# Fitting a minibinder to a ubiquinone-binding protein

How can a small helical protein cover a greasy surface while accommodating the charges around it? That is the problem at this site on a ubiquinone-binding protein from Pseudomonadota, where aromatic and aliphatic side chains lie beside glutamates, lysines and arginines. The binder has 68 residues and three helices.

Target sequence: MPSYEEQKIMQYNPGQMFNLVADVEKYPDFLPWCISSKVYKNDKNIIEATLLVGFHFAREKFRSRVELDHNNYSINTKQTHGPFKYLSNSWKFKEHPEGCKVDFFIDFELRSPILKKIMTTLFAEAAQKMVISFENRAQLLYGNSKIKSDNQ

Starting binder: DDEEDKELFRSLKIIIIMGAFFGNPESIKKFIKALKEFLKNNPDLKPEHKELIEYGIKKLEEMEEEKQ

Predicted structure:
Amino acid sequence: MPSYEEQKIMQYNPGQMFNLVADVEKYPDFLPWCISSKVYKNDKNIIEATLLVGFHFAREKFRSRVELDHNNYSINTKQTHGPFKYLSNSWKFKEHPEGCKVDFFIDFELRSPILKKIMTTLFAEAAQKMVISFENRAQLLYGNSKIKSDNQ
Amino acid sequence: DDEEDKELFRSLKIIIIMGAFFGNPESIKKFIKALKEFLKNNPDLKPEHKELIEYGIKKLEEMEEEKQ
């Protein structure tokens, strides 16, 4: 079962990146595969949401539990119900002289094993484009005012 | 088996979604080719799975043409 890890330096502070990724309710605004995000639990450290993802008639829902560590700027997500056998994702944001060191990890498997070969050909590229989507969102939100304080 | 059929249907939807949003034009071409080979190599697919894959290929081909 393949996993993907990436470490990247981004030109934003850890708090900015943490708040951006933690704002699960905003995902439909900038992730084209995400049709809706309904947050049904939000108690500061835990977010639970139902995500609807899709391309034309191909639509799927999954529920996510997102654990937020505000002190260490880390975010850990897992599927609690949905089409994956399992899905686990983490983000860690650390201070760096040039901005923020971002550690990204994702690991998942589909429930139907007959599609594993096709999934393997797409997995690394999909993970890379996910990270790029969040970096592009950061540029939109923070690119002209890197010190701007947002409560998101 | 009904559970296996439902799981395959859900998995096919996820793969089509991933191909549509995470591929550049060359990756979309490779993904379309992989889907066509999957159809060829699995002639016993139920009609609902075959229709889903064929519709996905059609939409991915349209998307590929628009990106050129």
């Amino acid at each position: 079962m393949p996993s993907y890890e990436e470490q990247k330096i981004m030109q934003y502070n850890p708090g900015q990146m943490f708040n951006l990724v933690a704002d699960v309710e905003k995902y439909p605004d900038f992730l084209p595969w995400c049709i809706s995000s309904k947050v049904y639990k939000n108690d500061k450290n835990i977010i639970e949401a139902t995500l609807l993802v899709g391309f034309h008639f191909a639509r799927e829902k999954f529920r996510s539990r997102v654990e937020l560590d505000h002190n260490n700027y880390s975010i850990n997500t897992k599927q609690t119900h949905g089409p994956f056998k399992y899905l686990s994702n983490s983000w860690k944001f650390k201070e760096h002289p040039e901005g923020c060191k971002v550690d990204f990890f994702i690991d998942f498997e589909l429930r139907s094993p007959i599609l594993k070969k096709i999934m393997t050909t797409l997995f690394a590229e999909a993970a890379q484009k996910m990270v790029i989507s969040f970096e592009n969102r950061a540029q939109l939100l923070y690119g002209n005012s890197k010190i701007k304080s947002d409560n998101q | 088996d009904d559970e296996e059929d439902k799981e395959l249907f859900r998995s096919l939807k996820i793969i089509i979604i991933m191909g549509a949003f995470f591929g550049n034009p060359e990756s979309i071409k490779k993904f379309i080719k992989a889907l066509k080979e999957f159809l060829k190599n699995n002639p016993d697919l139920k009609p609902e799975h075959k229709e889903l894959i064929e519709y996905g290929i059609k939409k991915l081909e349209e998307m590929e043409e628009e990106k050129q």

Every structure and every effect on binding here is computed, not measured. Each candidate is made from the working design, the best so far, and compared with it. Residues belong to the binder unless marked as the target's.

## 1. L12Y/I16V/F31R

In helix 1, L12 touches target L115 and I16 touches target F55. In helix 2, F31 rests on target I118 and L122. Is L12Y/I16V/F31R likely to harm binding?

Prediction: Yes, severely. Y12 keeps its partner, V16 shifts to target A58, and R31 leaves target I118 while forming a salt bridge with target E125. Placing a charge against a greasy patch may be costly, but any of the changes could contribute.

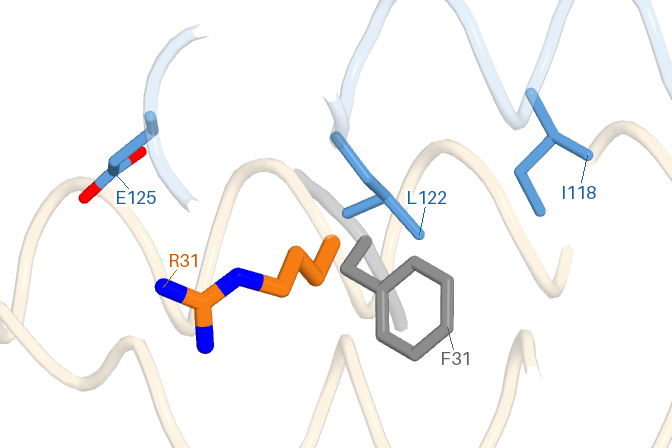
F31R beside target I118, L122 and E125, with the old side chain gray, the new one orange and target residues blue. Here and below, any dashes link polar atoms that lie close in one sampled model; the text goes by what most predictions agree on, which may be fewer bonds.

## 2. I17E

I17, in helix 1, packs against target V53, G54 and A58. True or false: I17E would boost affinity.

Prediction: False; affinity falls. E17 hydrogen-bonds to the backbone of target residues 56–58, but K13 loses its salt bridge to target E60. The new bonds probably cannot repay that loss and the cost of stripping water from a carboxylate.

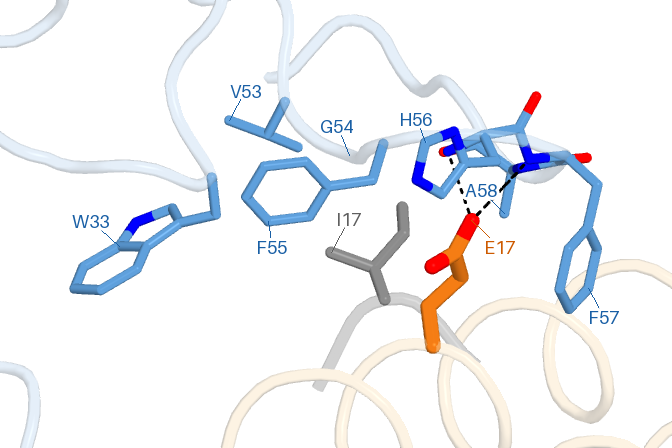
I17E with target V53 through A58.

## 3. F21Y

F21 ends helix 1 against target P32, W33 and F55. Does F21Y compromise recognition?

Prediction: No, recognition is essentially unaffected. Y21 loses target F55 but keeps the other partners, suggesting that either ring can serve. The starting binder remains the working design.

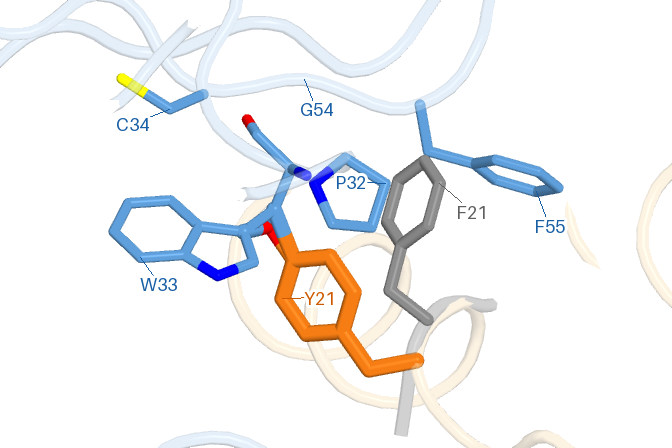
F21Y near target P32, W33 and F55.

## 4. K13P/F21L/N42E

K13, in helix 1, pairs with target E60 and hydrogen-bonds to the backbone of target R59. F21 meets target P32, W33 and F55, while loop residue N42 grazes target I114. Is K13P/F21L/N42E likely to reinforce the interaction?

Prediction: No, it greatly undermines it. The complex is too uncertain for contacts to be read. Proline is a plausible culprit, since it removes the charge and disrupts helices, but it is not tested alone.

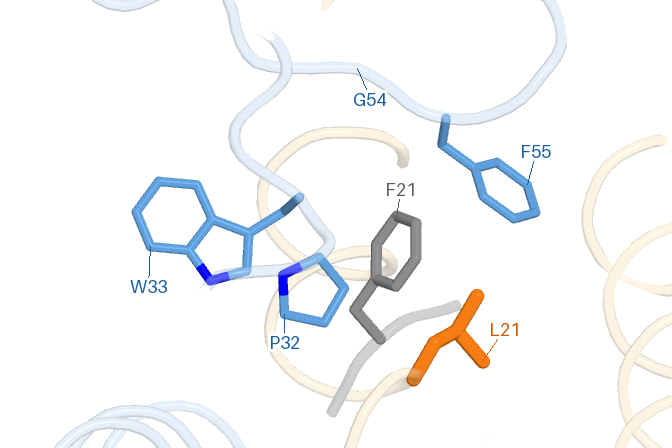
F21L near target P32, W33 and F55.

## 5. Y55M

Y55, in helix 3, lies against target F57. Is Y55M likely to harm binding?

Prediction: No, it likely helps, and this becomes the working design. M55 keeps the contact, while I16 moves from target F55 to target F57 and A58. Flexible methionine may let the helices settle more comfortably around this loop.

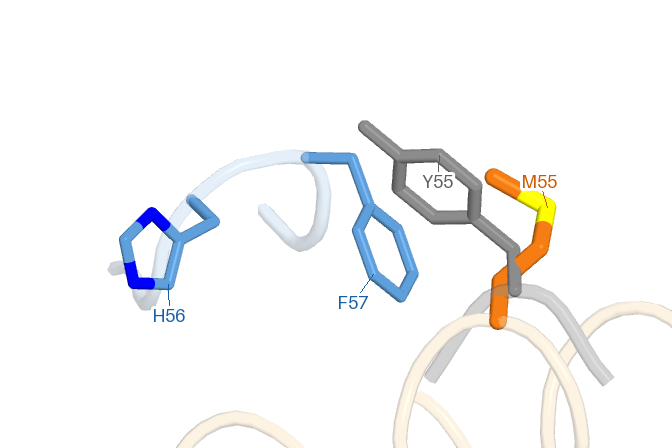
Y55M beside target H56 and F57.

## 6. S27T/K30R/M55E

In helix 2, S27 hydrogen-bonds to target E125 and K129, and K30 forms a salt bridge with target E125. M55 touches target F57. True or false: S27T/K30R/M55E would raise affinity.

Prediction: False; affinity drops. T27 bonds only to target E125, R30 finds no lasting partner, and E55 sets a charge against the ring of target F57. Each could plausibly cost something.

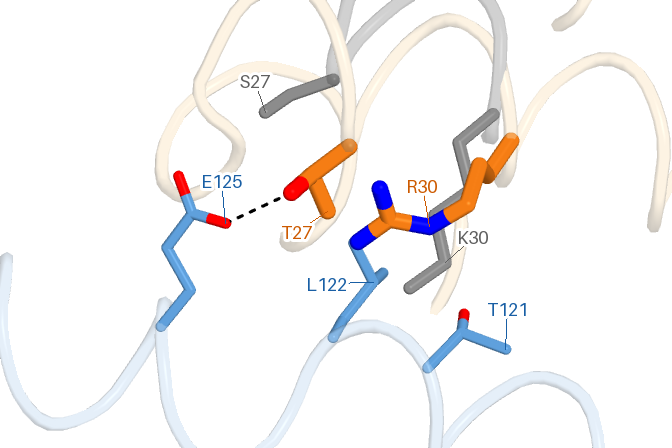
S27T/K30R near target T121, L122 and E125, with the old binder laid onto the new pose.

## 7. F31L/A34L

In the working design, F31 touches target L122, and its helix 2 neighbor A34 touches target I118 and L122. Does F31L/A34L compromise recognition?

Prediction: Yes, recognition suffers. L31 only brushes target I118, L34 packs against it, and neither reaches target L122. The larger residue at 34 may hold the helix away from that leucine.

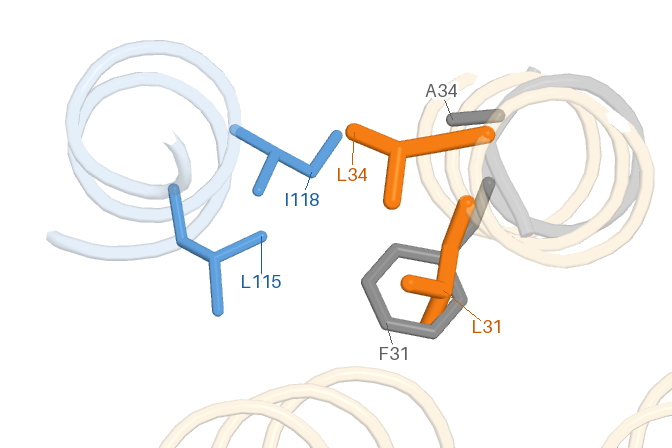
F31L/A34L near target L115 and I118, with the old binder superposed on the new pose.

## 8. M18L/L52I

M18, in helix 1, contacts target M119 and L122. L52, in helix 3, contacts target F57. Is M18L/L52I likely to strengthen the interaction?

Prediction: No, it is left much as it is, and the changes are not kept. Both replacements retain their partners, as might be expected of similarly sized hydrophobic residues.

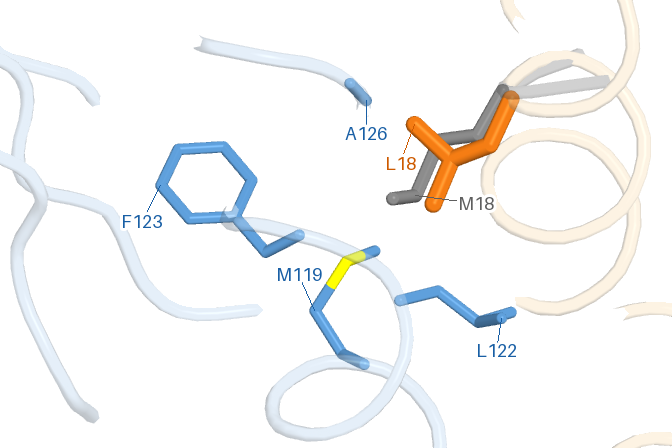
M18L among target M119, L122, F123 and A126.

## 9. S27I

S27 offers its hydroxyl to target E125 and K129. Is S27I likely to be harmful to binding?

Prediction: Yes, it likely weakens binding. I27 packs against target L122 and E125 but cannot make side-chain hydrogen bonds. A small polar residue seems better suited to this charged edge.

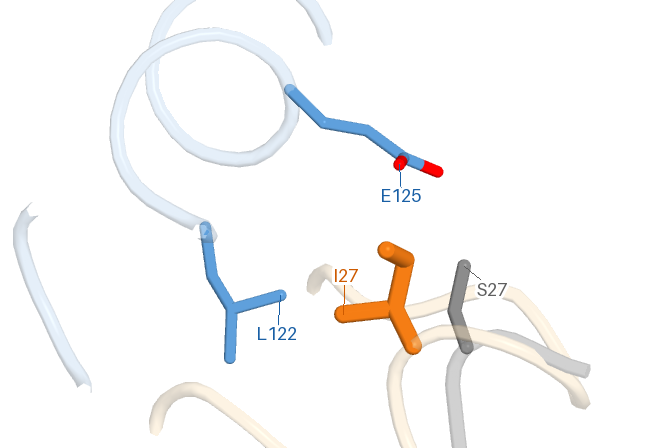
S27I beside target L122 and E125, with the old binder laid onto the new pose.

## 10. S27T/K59E

S27 bonds to target E125 and K129, while K59, in helix 3, lies along target F55 and H56. True or false: S27T/K59E would boost affinity.

Prediction: False; affinity falls sharply. T27 keeps only the bond to target E125, and E59 gains a hydrogen bond to target H56 and contact with target F57. These contacts do not explain so large a loss, and neither change is isolated.

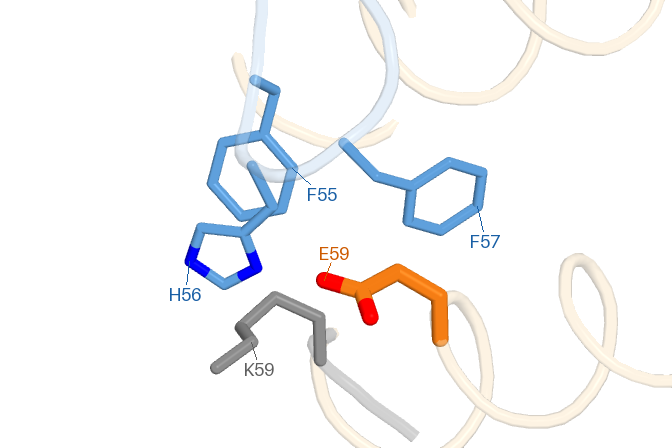
K59E beside target F55, H56 and F57.

## 11. F31L

F31 rests on target L122. Does F31L alone compromise recognition?

Prediction: No, recognition stays about level, and F31 is retained. L31 packs on target I118 instead, so a ring seems dispensable here. This points to A34L, alone or combined with F31L, as the trouble in candidate 7.

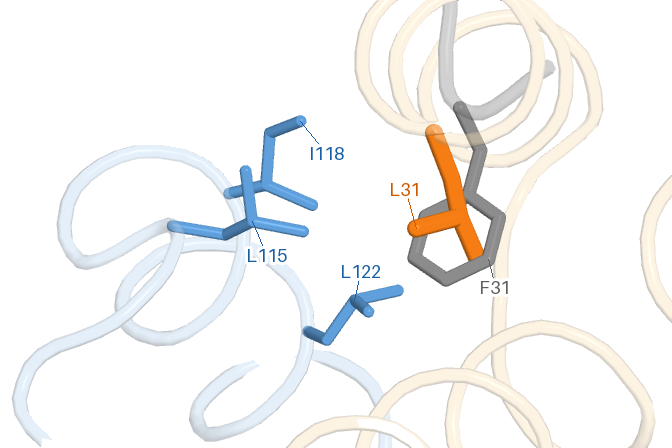
F31L near target L115, I118 and L122, with the old binder superposed on the new pose.

## 12. A20I/F22L/A34Q

A20, in helix 1, touches target P32, W33 and F55. Loop residue F22 touches target E125 and A126, and A34 meets target I118 and L122. Is A20I/F22L/A34Q likely to reinforce the interaction?

Prediction: No, it changes little, and the working design stands. I20 keeps only target F55, L22 adds a backbone hydrogen bond to target K129, and Q34 hydrogen-bonds to target T121. Gains and losses may cancel.

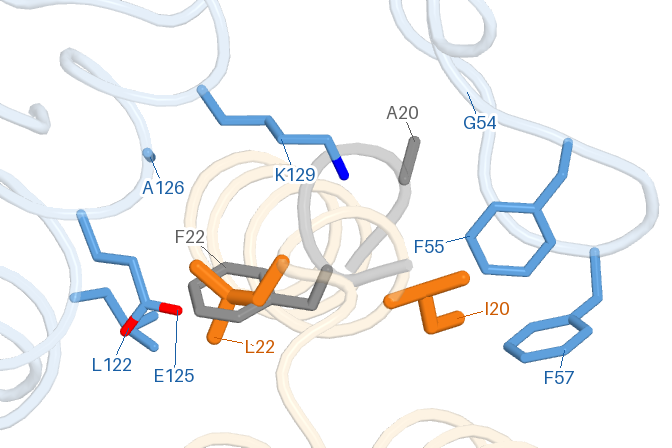
A20I/F22L with target F55, F57, E125, A126 and K129.

## 13. K30V/L52P

K30 pairs with target E125, and L52 packs against target F57. Is K30V/L52P likely to harm binding?

Prediction: Yes, badly. Neither new residue holds a steady contact with the target. Beyond the lost salt bridge and packing, proline may distort helix 3.

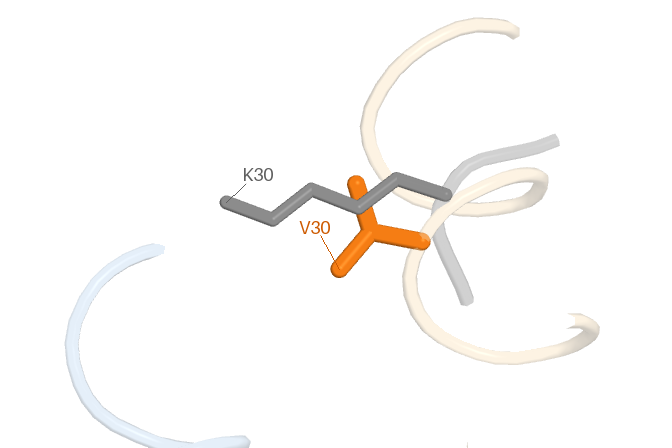
K30V, with the old binder laid onto the new pose and no target residue near enough to draw.

## 14. L52R

L52 sits against the ring of target F57. True or false: L52R would increase affinity.

Prediction: False; affinity drops steeply. R52 makes no stable contact with the target. Since isoleucine is tolerated in candidate 8, this position appears to need a hydrophobic side chain that fits a helix.

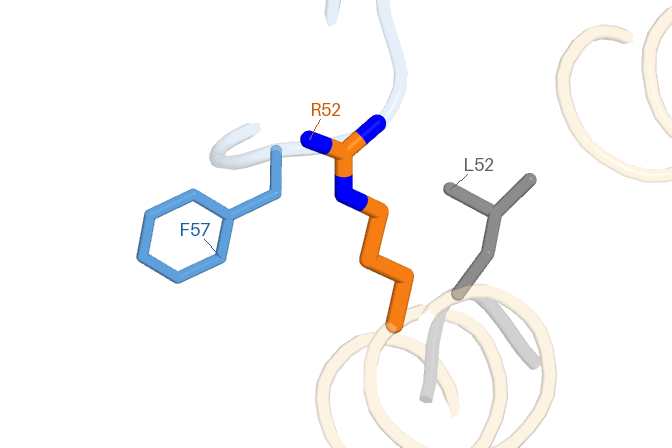
L52R near target F57, with the old binder superposed on the new pose.

## 15. L60I/M63R

L60 and M63, in helix 3, both touch target F55. Does L60I/M63R compromise recognition?

Prediction: No, recognition improves, and this becomes the working design. I60 and R63 both keep that contact. Arginine can lie along an aromatic ring with its charge exposed to water, but the contacts do not reveal which change helps.

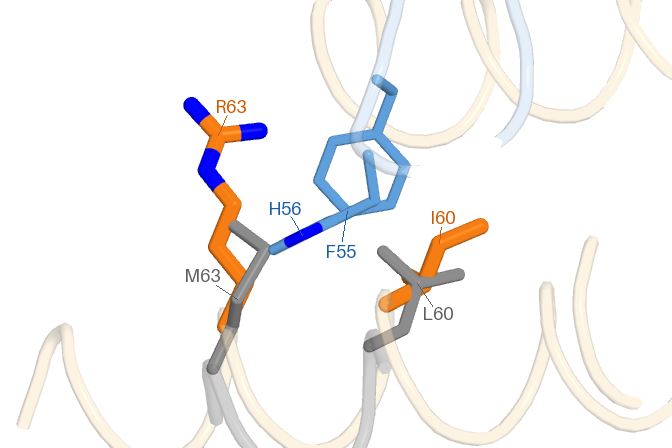
L60I/M63R beside target F55 and H56.

## 16. I16T/F31W

I16 now only grazes target F55 and A58, while F31 packs against target I118 and L122. Is I16T/F31W likely to reinforce the interaction?

Prediction: No, it is strongly undermined. T16 touches target A58, W31 keeps only target L122, and R63 loses target F55. Tryptophan may be too bulky, or threonine too small and polar. Candidate 1 also alters both positions, so their effects remain entangled.

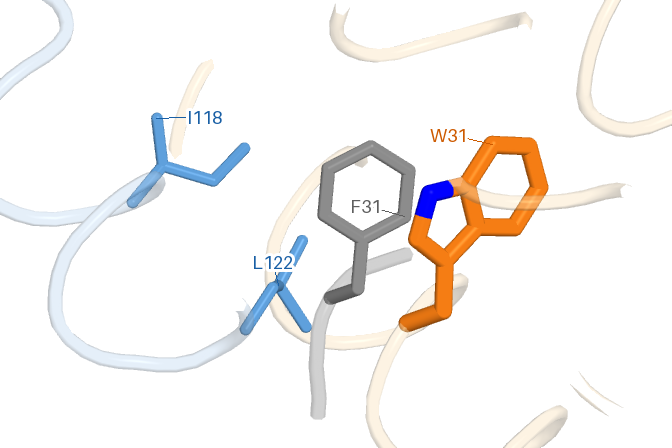
F31W beside target I118 and L122.

## 17. E7D/F22L/A34Q

E7, in helix 1, touches target R111. F22 now meets target W33, A126 and M130, and A34 touches target I118. Is E7D/F22L/A34Q likely to harm binding?

Prediction: No, it is likely beneficial, and becomes the working design. D7 stays against target R111, L22 lies on target E125 and A126, and Q34 hydrogen-bonds to target T121. That bond may help, yet it also forms in candidate 12 without a net gain, so no single change earns the credit.

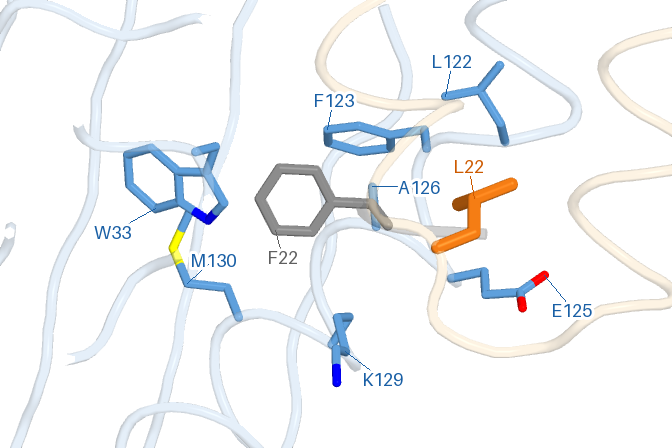
F22L near target W33, E125, A126 and M130.

## 18. L22F/K36R

L22 contacts target E125 and A126, while K36, in helix 2, has no steady partner on the target. True or false: L22F/K36R would boost affinity.

Prediction: False; affinity goes down. F22 returns to target W33, A126 and M130, and R36 remains out of contact. Leucine may suit this loop better, although an indirect effect of K36R cannot be excluded.

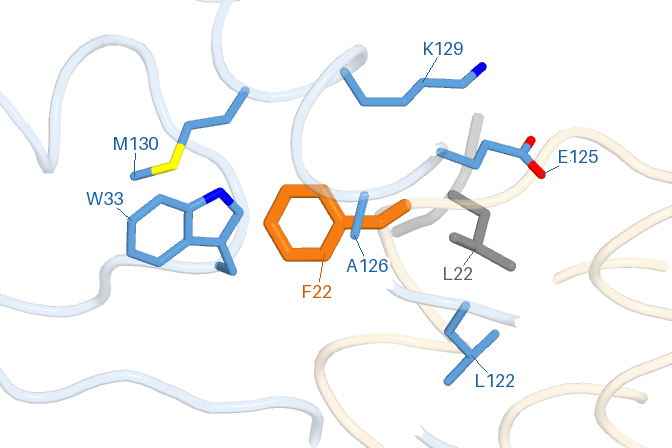
L22F near target W33, E125, A126 and M130.

## What this target wants

The best design is candidate 17, carrying E7D/F22L/A34Q/Y55M/L60I/M63R. It is predicted to bind far better than the starting binder, with a confidently modelled interface.

Final binder: DDEEDKDLFRSLKIIIIMGAFLGNPESIKKFIKQLKEFLKNNPDLKPEHKELIEMGIKKIEEREEEKQ

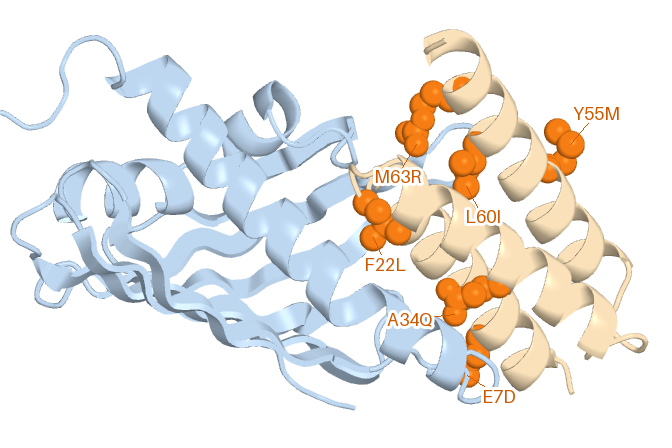
The final complex, with the target pale blue, the binder pale orange and the side chains that differ from the start as orange spheres.

The predictions favor a hydrophobic center carried by helix 1. I14, I15 and M18 cover target F84, F108, L110 and M119, I17 fits against target V53 and A58, and an aromatic residue at 21 meets target P32 and W33. Helix 2 adds F38 and phenylalanine or leucine at 31 along the target's I114–L122 stretch. Helix 3 cups target F55 and F57 with hydrophobic residues at 52, 55 and 60 and the long chains of K59 and R63.

At the edges, the favored design has R10 and K13 paired with target E60, serine at 27 bonded to target E125, and glutamine at 34 bonded to target T121, with leucine at 22 nearby.

The clearest things to avoid are glutamate at 17, arginine at 52 and isoleucine at 27. Helical prolines, and arginine or tryptophan at 31, are also suspect, though seen only alongside other changes. An extra hydrogen bond or salt bridge does not by itself improve predicted binding, especially where it displaces nonpolar packing.